How can a small protein grip a surface where positive charges, exposed backbone and greasy side chains sit close together? Each asks for a different partner: a carboxylate, a hydrogen bond at the proper angle, or a nonpolar surface of matching shape. That was the problem posed by this site on a bacterial 2'-5' RNA ligase family protein.

The target sequence: MTDPLIVTLEADALSQARFDAARERWFPAARNFVPAHVTLFHQLPGDRVGAVAERLAHVTAATPAPPFRVVSVMPLGRGAAYRLEMPALGPLRSRISDGFEIVPQDRGAQRPHVTVQNKVSPEEAKATMRTLQAGFVPWDGHGTALRLWWYRGGPWEAAGRHAFAERETPTAAAATR

The starting design, a 63-residue minibinder: MEALFEFLTSLELEDLYELYQEFMAEYFDDGLGVDAEDGDEAEEIREIKQVFDAAVEELEAQQ

Structure prediction before any mutation:
């Protein structure tokens, strides 16, 4: 009855711009309703939105910006995505989910990805994959925030943003000068 | 759907989780996404998702 909540990772500005540009180029415009994202949870309990938001706030405040590496392009059959490696993902997800009922789709070890194309023909997806693979060079990034959304049956409705703690604060890094 | 359930429950739990994640990435990468599909296709995708849910619950109960 209550709409579910979605939790996504916001990437550093350069990575996020790359992901969004790829989605703008490759994702069908009529279906491109959301920014590029890494999904942590597809379905948290919406009737507990206050508890979820408070949990995200507490976890992110105690969590340094988690690094990730974009390691490959992966096919989706009717689309394409970037595959990430993010060692902090499992521990982070565990801290968020503790005490909430987690639906089967969100259980187990998760391999993070960023979808940049979906809902096209298999032949178009294969052509996209060839293009992406030919130019692909791995790169490093980091998460900057967790975002909370309502799934309302179409475009997602923003419900919050929770910034990670800075591991290497600009003042701390500059202070060592 | 009975044949799909039998196949999914024949997997190791870790492999079932991975296959379910691949299914979700293909069909639900924008949340529940089904509203963008036609009615018959969306219903079939939702039915497949229900089979994945049941298979996960079954294998978890066996652990």
């Amino acid at each position: 009855m209550t709409d579910p909540l979605i939790v996504t990772l916001e990437a550093d500005a350069l990575s996020q711009a790359r992901f969004d540009a790829a989605r703008e180029r490759w994702f069908p415009a009529a279906r491109n309703f959301v920014p590029a994202h890494v999904t942590l949870f597809h379905q948290l309990p919406g009737d507990r939105v206050g508890a979820v938001a408070e949990r995200l706030a507490h976890v992110t405040a105690a969590t340094p910006a988690p690094p990730f590496r974009v390691v490959s392009v992966m096919p989706l059959g009717r689309g394409a995505a970037y595959r990430l490696e993010m060692p902090a993902l499992g521990p982070l997800r565990s801290r968020i989910s503790d005490g909430f009922e987690i639906v089967p789709q969100d259980r187990g070890a998760q391999r993070p990805h960023v979808t940049v194309q979906n809902k096209v023909s298999p032949e178009e997806a294969k052509a996209t994959m060839r293009t992406l693979q030919a130019g692909f060079v791995p790169w490093d990034g980091h998460g900057t925030a967790l975002r909370l959304w309502w799934y309302r049956g179409g475009p997602w409705e923003a419900a919050g943003r929770h910034a990670f703690a800075e591991r290497e604060t600009p003042t701390a890094a500059a202070a060592t000068r | 759907m009975e044949a799909l359930f039998e196949f999914l429950t024949s997997l190791e739990l870790e492999d079932l989780y991975e296959l379910y994640q691949e299914f979700m990435a293909e069909y639900f990468d924008d949340g529940l996404g089904v509203d963008a599909e036609d009615g018959d296709e969306a219903e079939e995708i939702r039915e497949i998702k229900q089979v994945f849910d049941a298979a996960v619950e079954e294998l978890e109960a066996q652990q």

At the outset, the binder's second helix lay along the target's P104 to R111 stretch and reached H113 and N118. The loop after it met the target's R23, F27, K119 and W156, while the third helix faced P104, Q105 and R107. Every structure and binding outcome here came from computation, not measurement. Each round edited the best design so far, called the reference, and was judged against it.

Carrying Y20W and A25T, the binder was predicted to attach far less firmly. Both edits lay in the second helix. The tryptophan rested on the target's P104 and Q105 as the tyrosine had, and the threonine still met its H113, but the backbone hydrogen bond from binder position 25 to the target's N118 disappeared. A bulkier ring or a beta-branched residue in a helix could have been responsible, and the pairing left that open.

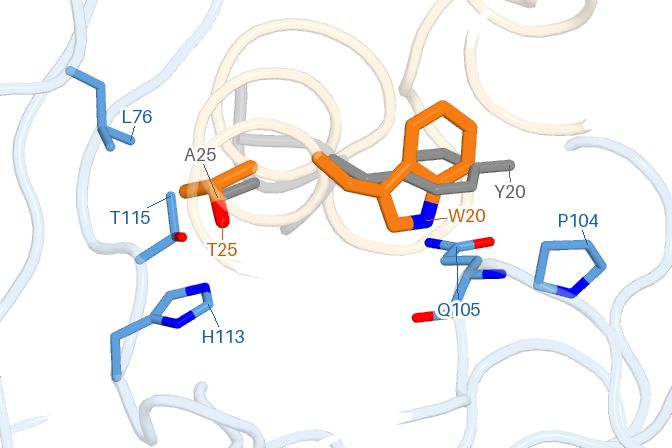
Y20W and A25T near the target's L76, P104, Q105, H113 and T115, with old side chains gray, new ones orange and target residues blue. Each close-up shows one of several predicted models, with close polar atoms joined by dashes; some don't hold up in repeat predictions, and the text doesn't count them.

The D30L edit, in the binder's loop, compromised predicted affinity. The aspartate had formed a salt bridge with the target's R23 and leaned on F27. Leucine kept the backbone hydrogen bond to the target's W156 but turned to its F33 and V34. The new nonpolar contacts apparently did not repay the lost charge pair.

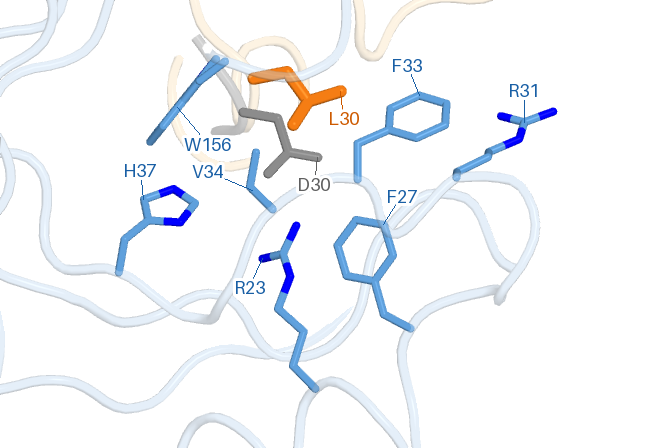
D30L with the target's R23, F27, R31, F33, V34, H37 and W156.

F28A, applied to the second helix, yielded a tighter binder in the model and became the reference. Neither residue made lasting contact with the target, though the backbone of the binder's L32 gained a hydrogen bond to the target's Y151. Removing the ring may have let the neighboring loop settle differently.

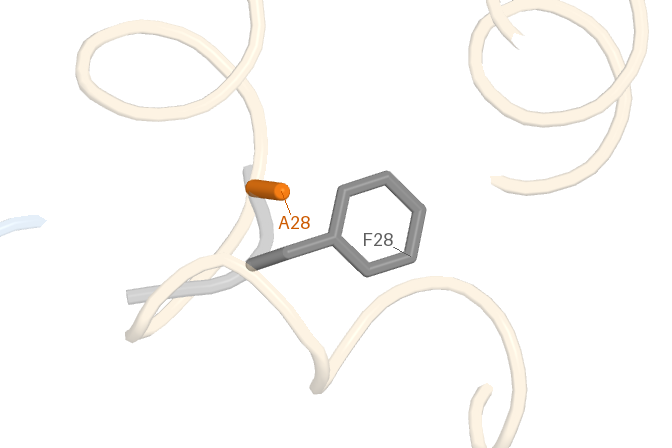
F28A, with no target residue near enough to be drawn.

A36P was expected to weaken binding. This loop alanine had only grazed the target's Y151 and G153, and proline grazed just G153. The binder's D35 and D38 gained salt bridges to the target's R31, so the contacts did not explain the decline. Proline restricts the backbone, which may have suited this loop poorly.

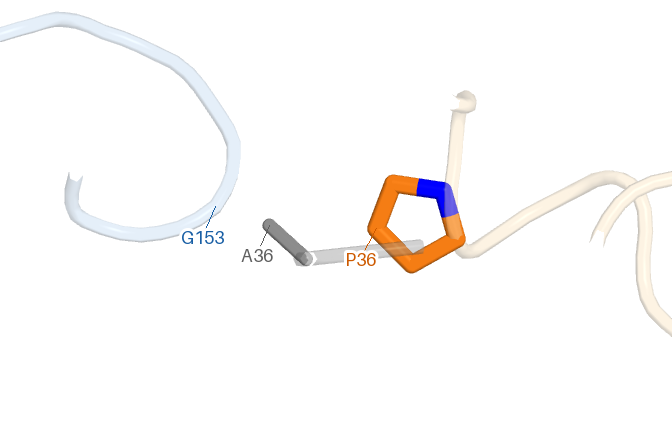
A36P near the target's G153, with the old binder laid onto the new pose.

For Y20F with V34L, predicted affinity improved over the reference, and both edits were carried forward. The binder's F20 covered the target's P104 and Q105 just as tyrosine had, suggesting that the hydroxyl was dispensable. In the loop, L34 brushed the target's Y151, where valine had made no steady contact. Elsewhere, the binder's E18 met the target's R111 and its D30 met H42, while its L32 lost the bond to Y151. Neither edit could be credited alone.

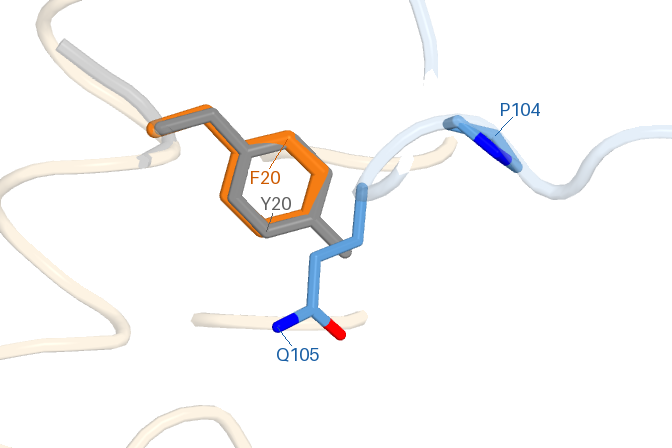
Y20F against the target's P104 and Q105.

With Q21H, the binder was predicted to hold on more firmly, and this design became the reference. The glutamine, in the second helix, had hydrogen bonded to the target's backbone at R107 and A109 and rested against Q110. Histidine kept all of that and added hydrogen bonds to the Q105 backbone and to Q110, although the recent contacts of the binder's E18 and D30 lapsed. A rigid ring that can donate and accept hydrogen bonds seemed well matched to this exposed backbone.

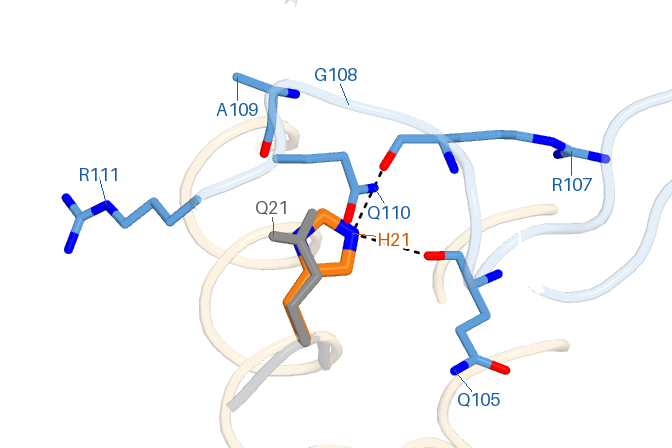
Q21H with the target's Q105, R107, G108, A109, Q110 and R111.

Together, E22M and D53Q severely compromised modelled affinity. In the second helix, methionine gave up a faint contact with the target's R111. In the third, glutamine stayed on the target's P104. The binder's H21 traded its bonds to the target's Q105 and R107 backbone for a bond to R111, and its E57 lost the salt bridge to R107. Both edits removed a negative charge near an arginine-bearing loop, but their shares of the damage could not be separated.

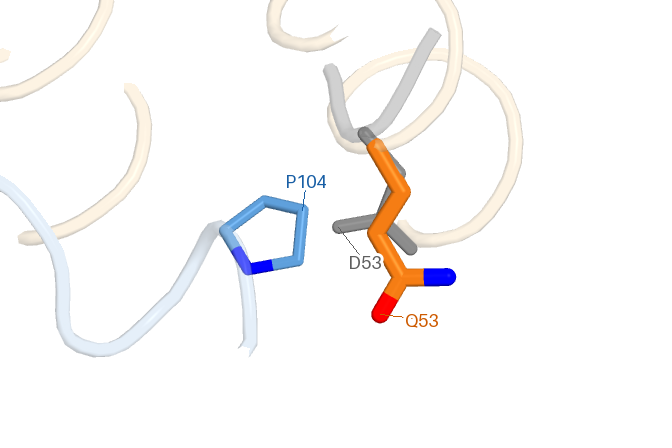
D53Q beside the target's P104.

E14D and E57D, applied together, yielded a much looser binder by prediction. Each kept its charge but shortened the side chain by a carbon. The binder's position 14, in the second helix, lost a glancing touch on the target's A109. Position 57, in the third, lost its salt bridge to the target's R107 and merely skimmed that residue and P104. Insufficient reach at 57 was the likelier cause, though it was not tested alone.

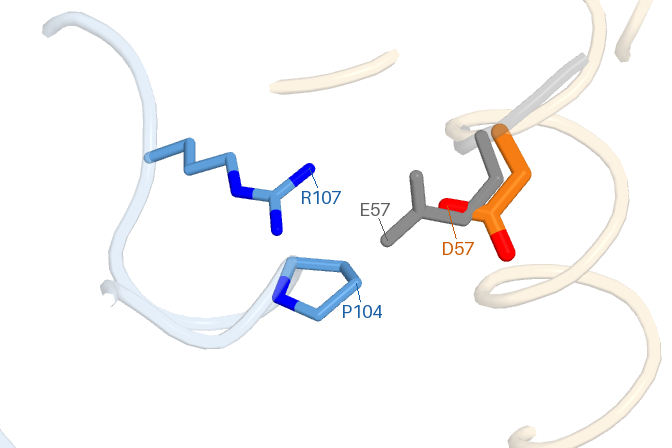
E57D near the target's P104 and R107.

K49H was expected to weaken binding sharply. In the reference, this third-helix lysine had only a marginal contact with the target's Q105, as did histidine afterward. Changes appeared in the binder's loop instead, where D29 stopped resting on the target's N118, D30 lost a hydrogen bond to H113, and L32 left W156 for I6. The local contacts did not reveal why.

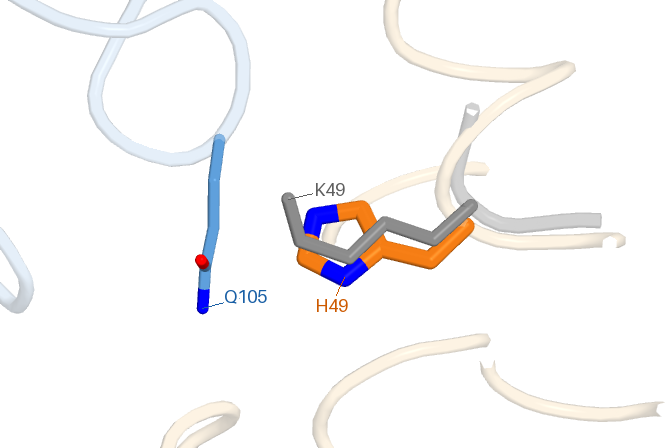
K49H near the target's Q105.

With Y17F and E26V, predicted affinity stayed about level, and the reference was kept. Both edits were in the second helix. Phenylalanine lay on the target's R107 and G108 as tyrosine had, and valine took over the glutamate's contact with L76. Unless the effects cancelled, neither the hydroxyl nor the carboxylate contributed much.

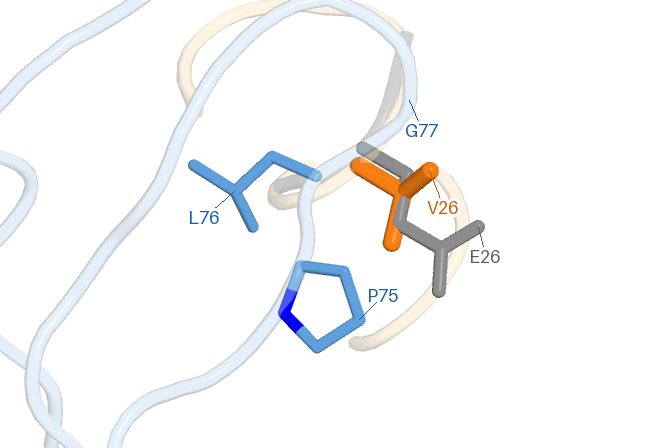
E26V beside the target's P75, L76 and G77.

Carrying E37R, the binder was predicted to attach far more weakly. This loop glutamate had formed salt bridges with the target's R31 and K119. Arginine lost both and only brushed the target's F33. The binder's D29 also stopped leaning on the target's N118, and its G33 lost a backbone hydrogen bond to Y151. Placing a positive charge between positive partners probably unsettled the loop.

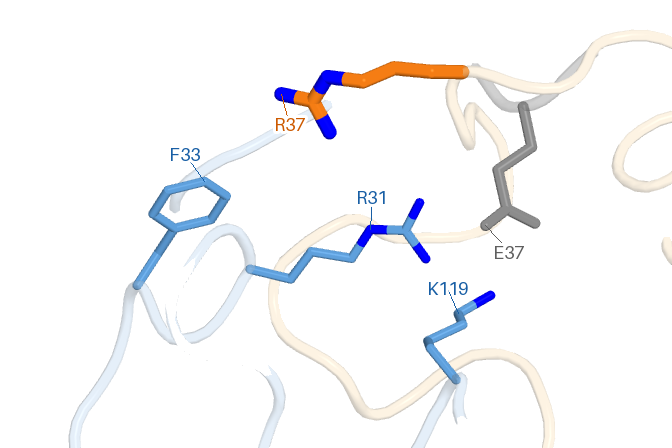
E37R with the target's R31, F33 and K119.

The D53Y edit greatly reduced computed affinity. An aromatic ring can stack well on proline, and the tyrosine did lie on the target's P104, but so had the aspartate. Meanwhile the binder's loop exchanged contacts, gaining some but losing those of D30, L32 and G33 with the target's H113, W156 and Y151, respectively. Extra bulk, lost charge or both may have disturbed the fit.

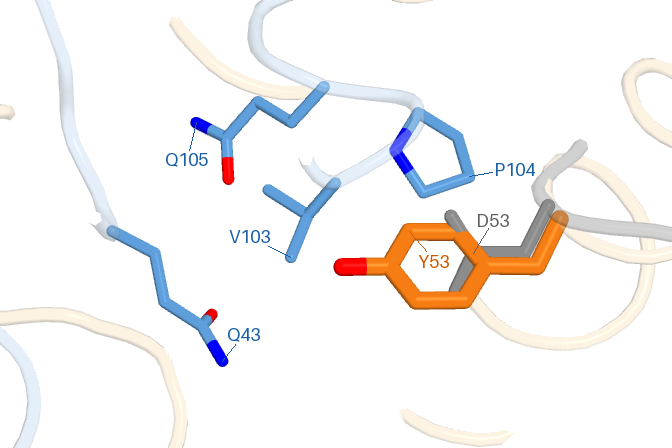
D53Y with the target's Q43, V103, P104 and Q105.

L32S, applied to the loop, yielded a looser binder in the model. Leucine had rested on the target's W156, whereas serine lay against F27 and R31, and the whole pose shifted. The binder's D29, D30 and G33 lost contacts with the target's N118, H113 and Y151, and new ones formed by its E26 and D30 did not compensate. The leucine's fit against the tryptophan seemed to help position the loop.

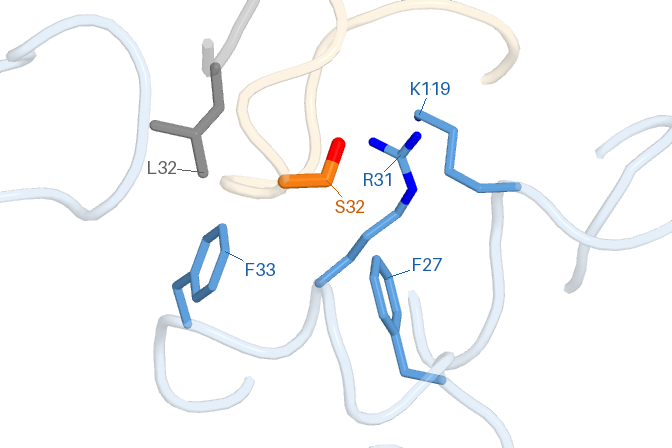
L32S with the target's F27, R31, F33 and K119, the old binder laid onto the new pose.

L32I was expected to weaken binding. Isoleucine matches leucine in size and greasiness but branches closer to the backbone, and it settled on the target's F33 instead of W156. The same neighboring loop contacts were lost as with serine. Taken together, the two variants suggested that leucine's shape mattered, beyond simple hydrophobicity.

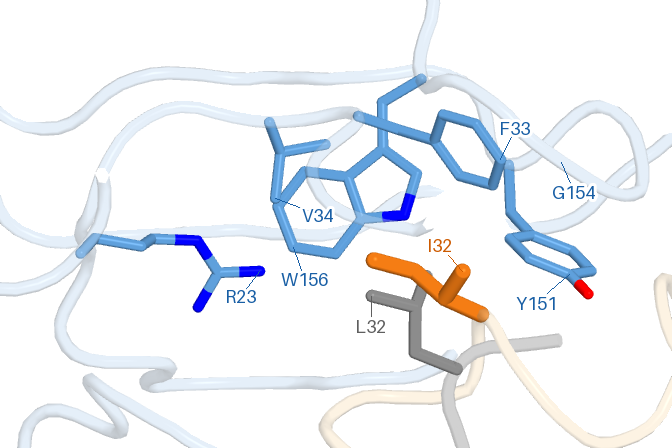
L32I with the target's R23, F33, V34, Y151, G154 and W156.

For D53E, predicted affinity fell below the reference. Glutamate preserved the charge and the contact with the target's P104, while the binder's D29 stopped resting on the target's N118. The decline was milder than with tyrosine or in the glutamine-containing pair. All three replacements were larger than aspartate, hinting that a short acid suited this spot, though the P104 contact itself did not distinguish them.

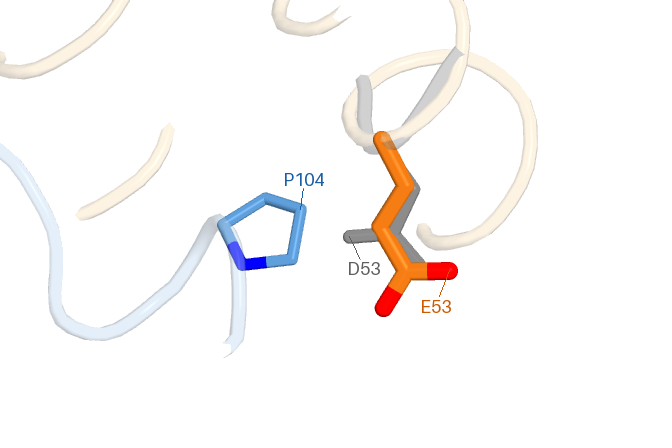
D53E beside the target's P104.

Carrying A25L, the binder was predicted to attach about as firmly as before, so the reference stood. Leucine kept this second-helix position's backbone hydrogen bond to the target's N118 and added packing on L76 and H113. There was evidently room for a larger side chain, but filling it brought no clear benefit.

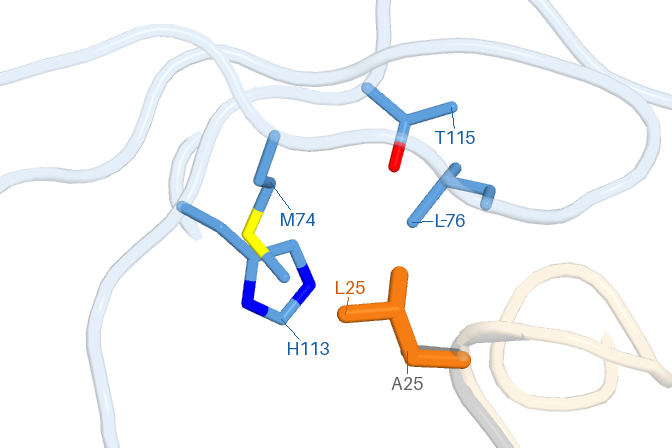
A25L with the target's M74, L76, H113 and T115.

The D29S edit badly compromised predicted affinity. This loop aspartate had hydrogen bonded to the target's N118 and lain against both N118 and K119, while serine only just reached K119. The binder's D30 swapped its bond to the target's H113 for a salt bridge with R23, and its G33 lost the bond to Y151. Serine probably lacked the reach and charge to anchor the start of the loop.

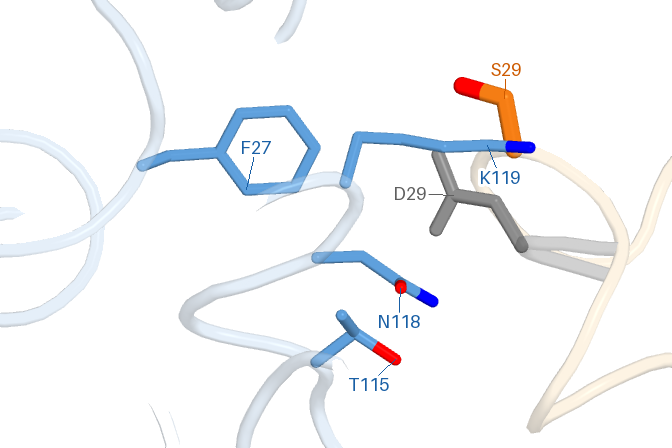
D29S with the target's F27, T115, N118 and K119.

The best design overall was the reference established by Q21H, which also carried F28A, Y20F and V34L. It was predicted to bind far better than the starting design, with a confidently modelled interface.

The final sequence: MEALFEFLTSLELEDLYELFHEFMAEYADDGLGLDAEDGDEAEEIREIKQVFDAAVEELEAQQ

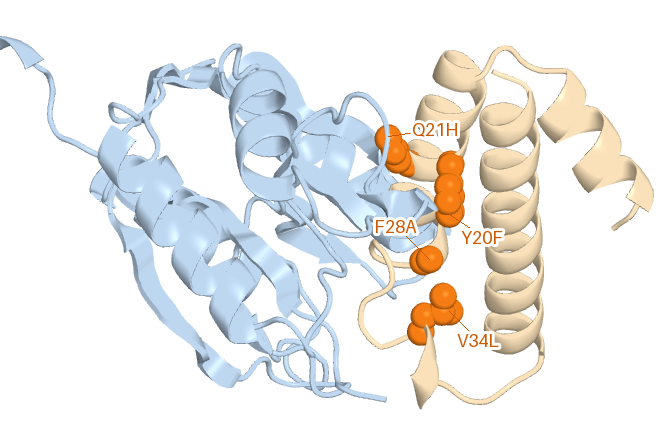
The final complex, with the target pale blue, the binder pale orange and side chains that differ from the start as orange spheres.

So what did this target want? Along the binder's second helix, the predictions favored histidine at 21 to hydrogen bond with the target's Q105 to Q110 stretch, flanked by aromatic rings at 17 and 20 lying on R107, G108, P104 and Q105. Neither ring appeared to need a hydroxyl, although both were changed only in paired edits. Alanine was preferred to phenylalanine at 28, away from the interface, and position 25 accepted alanine or leucine.

In the binder's loop, the predictions favored aspartate at 29 for the target's N118 and K119, aspartate at 30 for polar partners such as H113, leucine at 32 for W156, and glutamate at 37 for R31 and K119. In the third helix, they favored the short aspartate at 53 beside the target's P104, lysine over histidine at 49, and glutamates at 57 and 60 long enough to reach R107, though 60 was never varied.

The models argued against removing or reversing the loop's negative charges at 29, 30 and 37, enlarging 53, putting proline at 36, or replacing the leucine at 32 with serine or even isoleucine. They also counselled caution over tryptophan at 20, threonine at 25 and aspartate at 57, each seen only in a pair that fared poorly.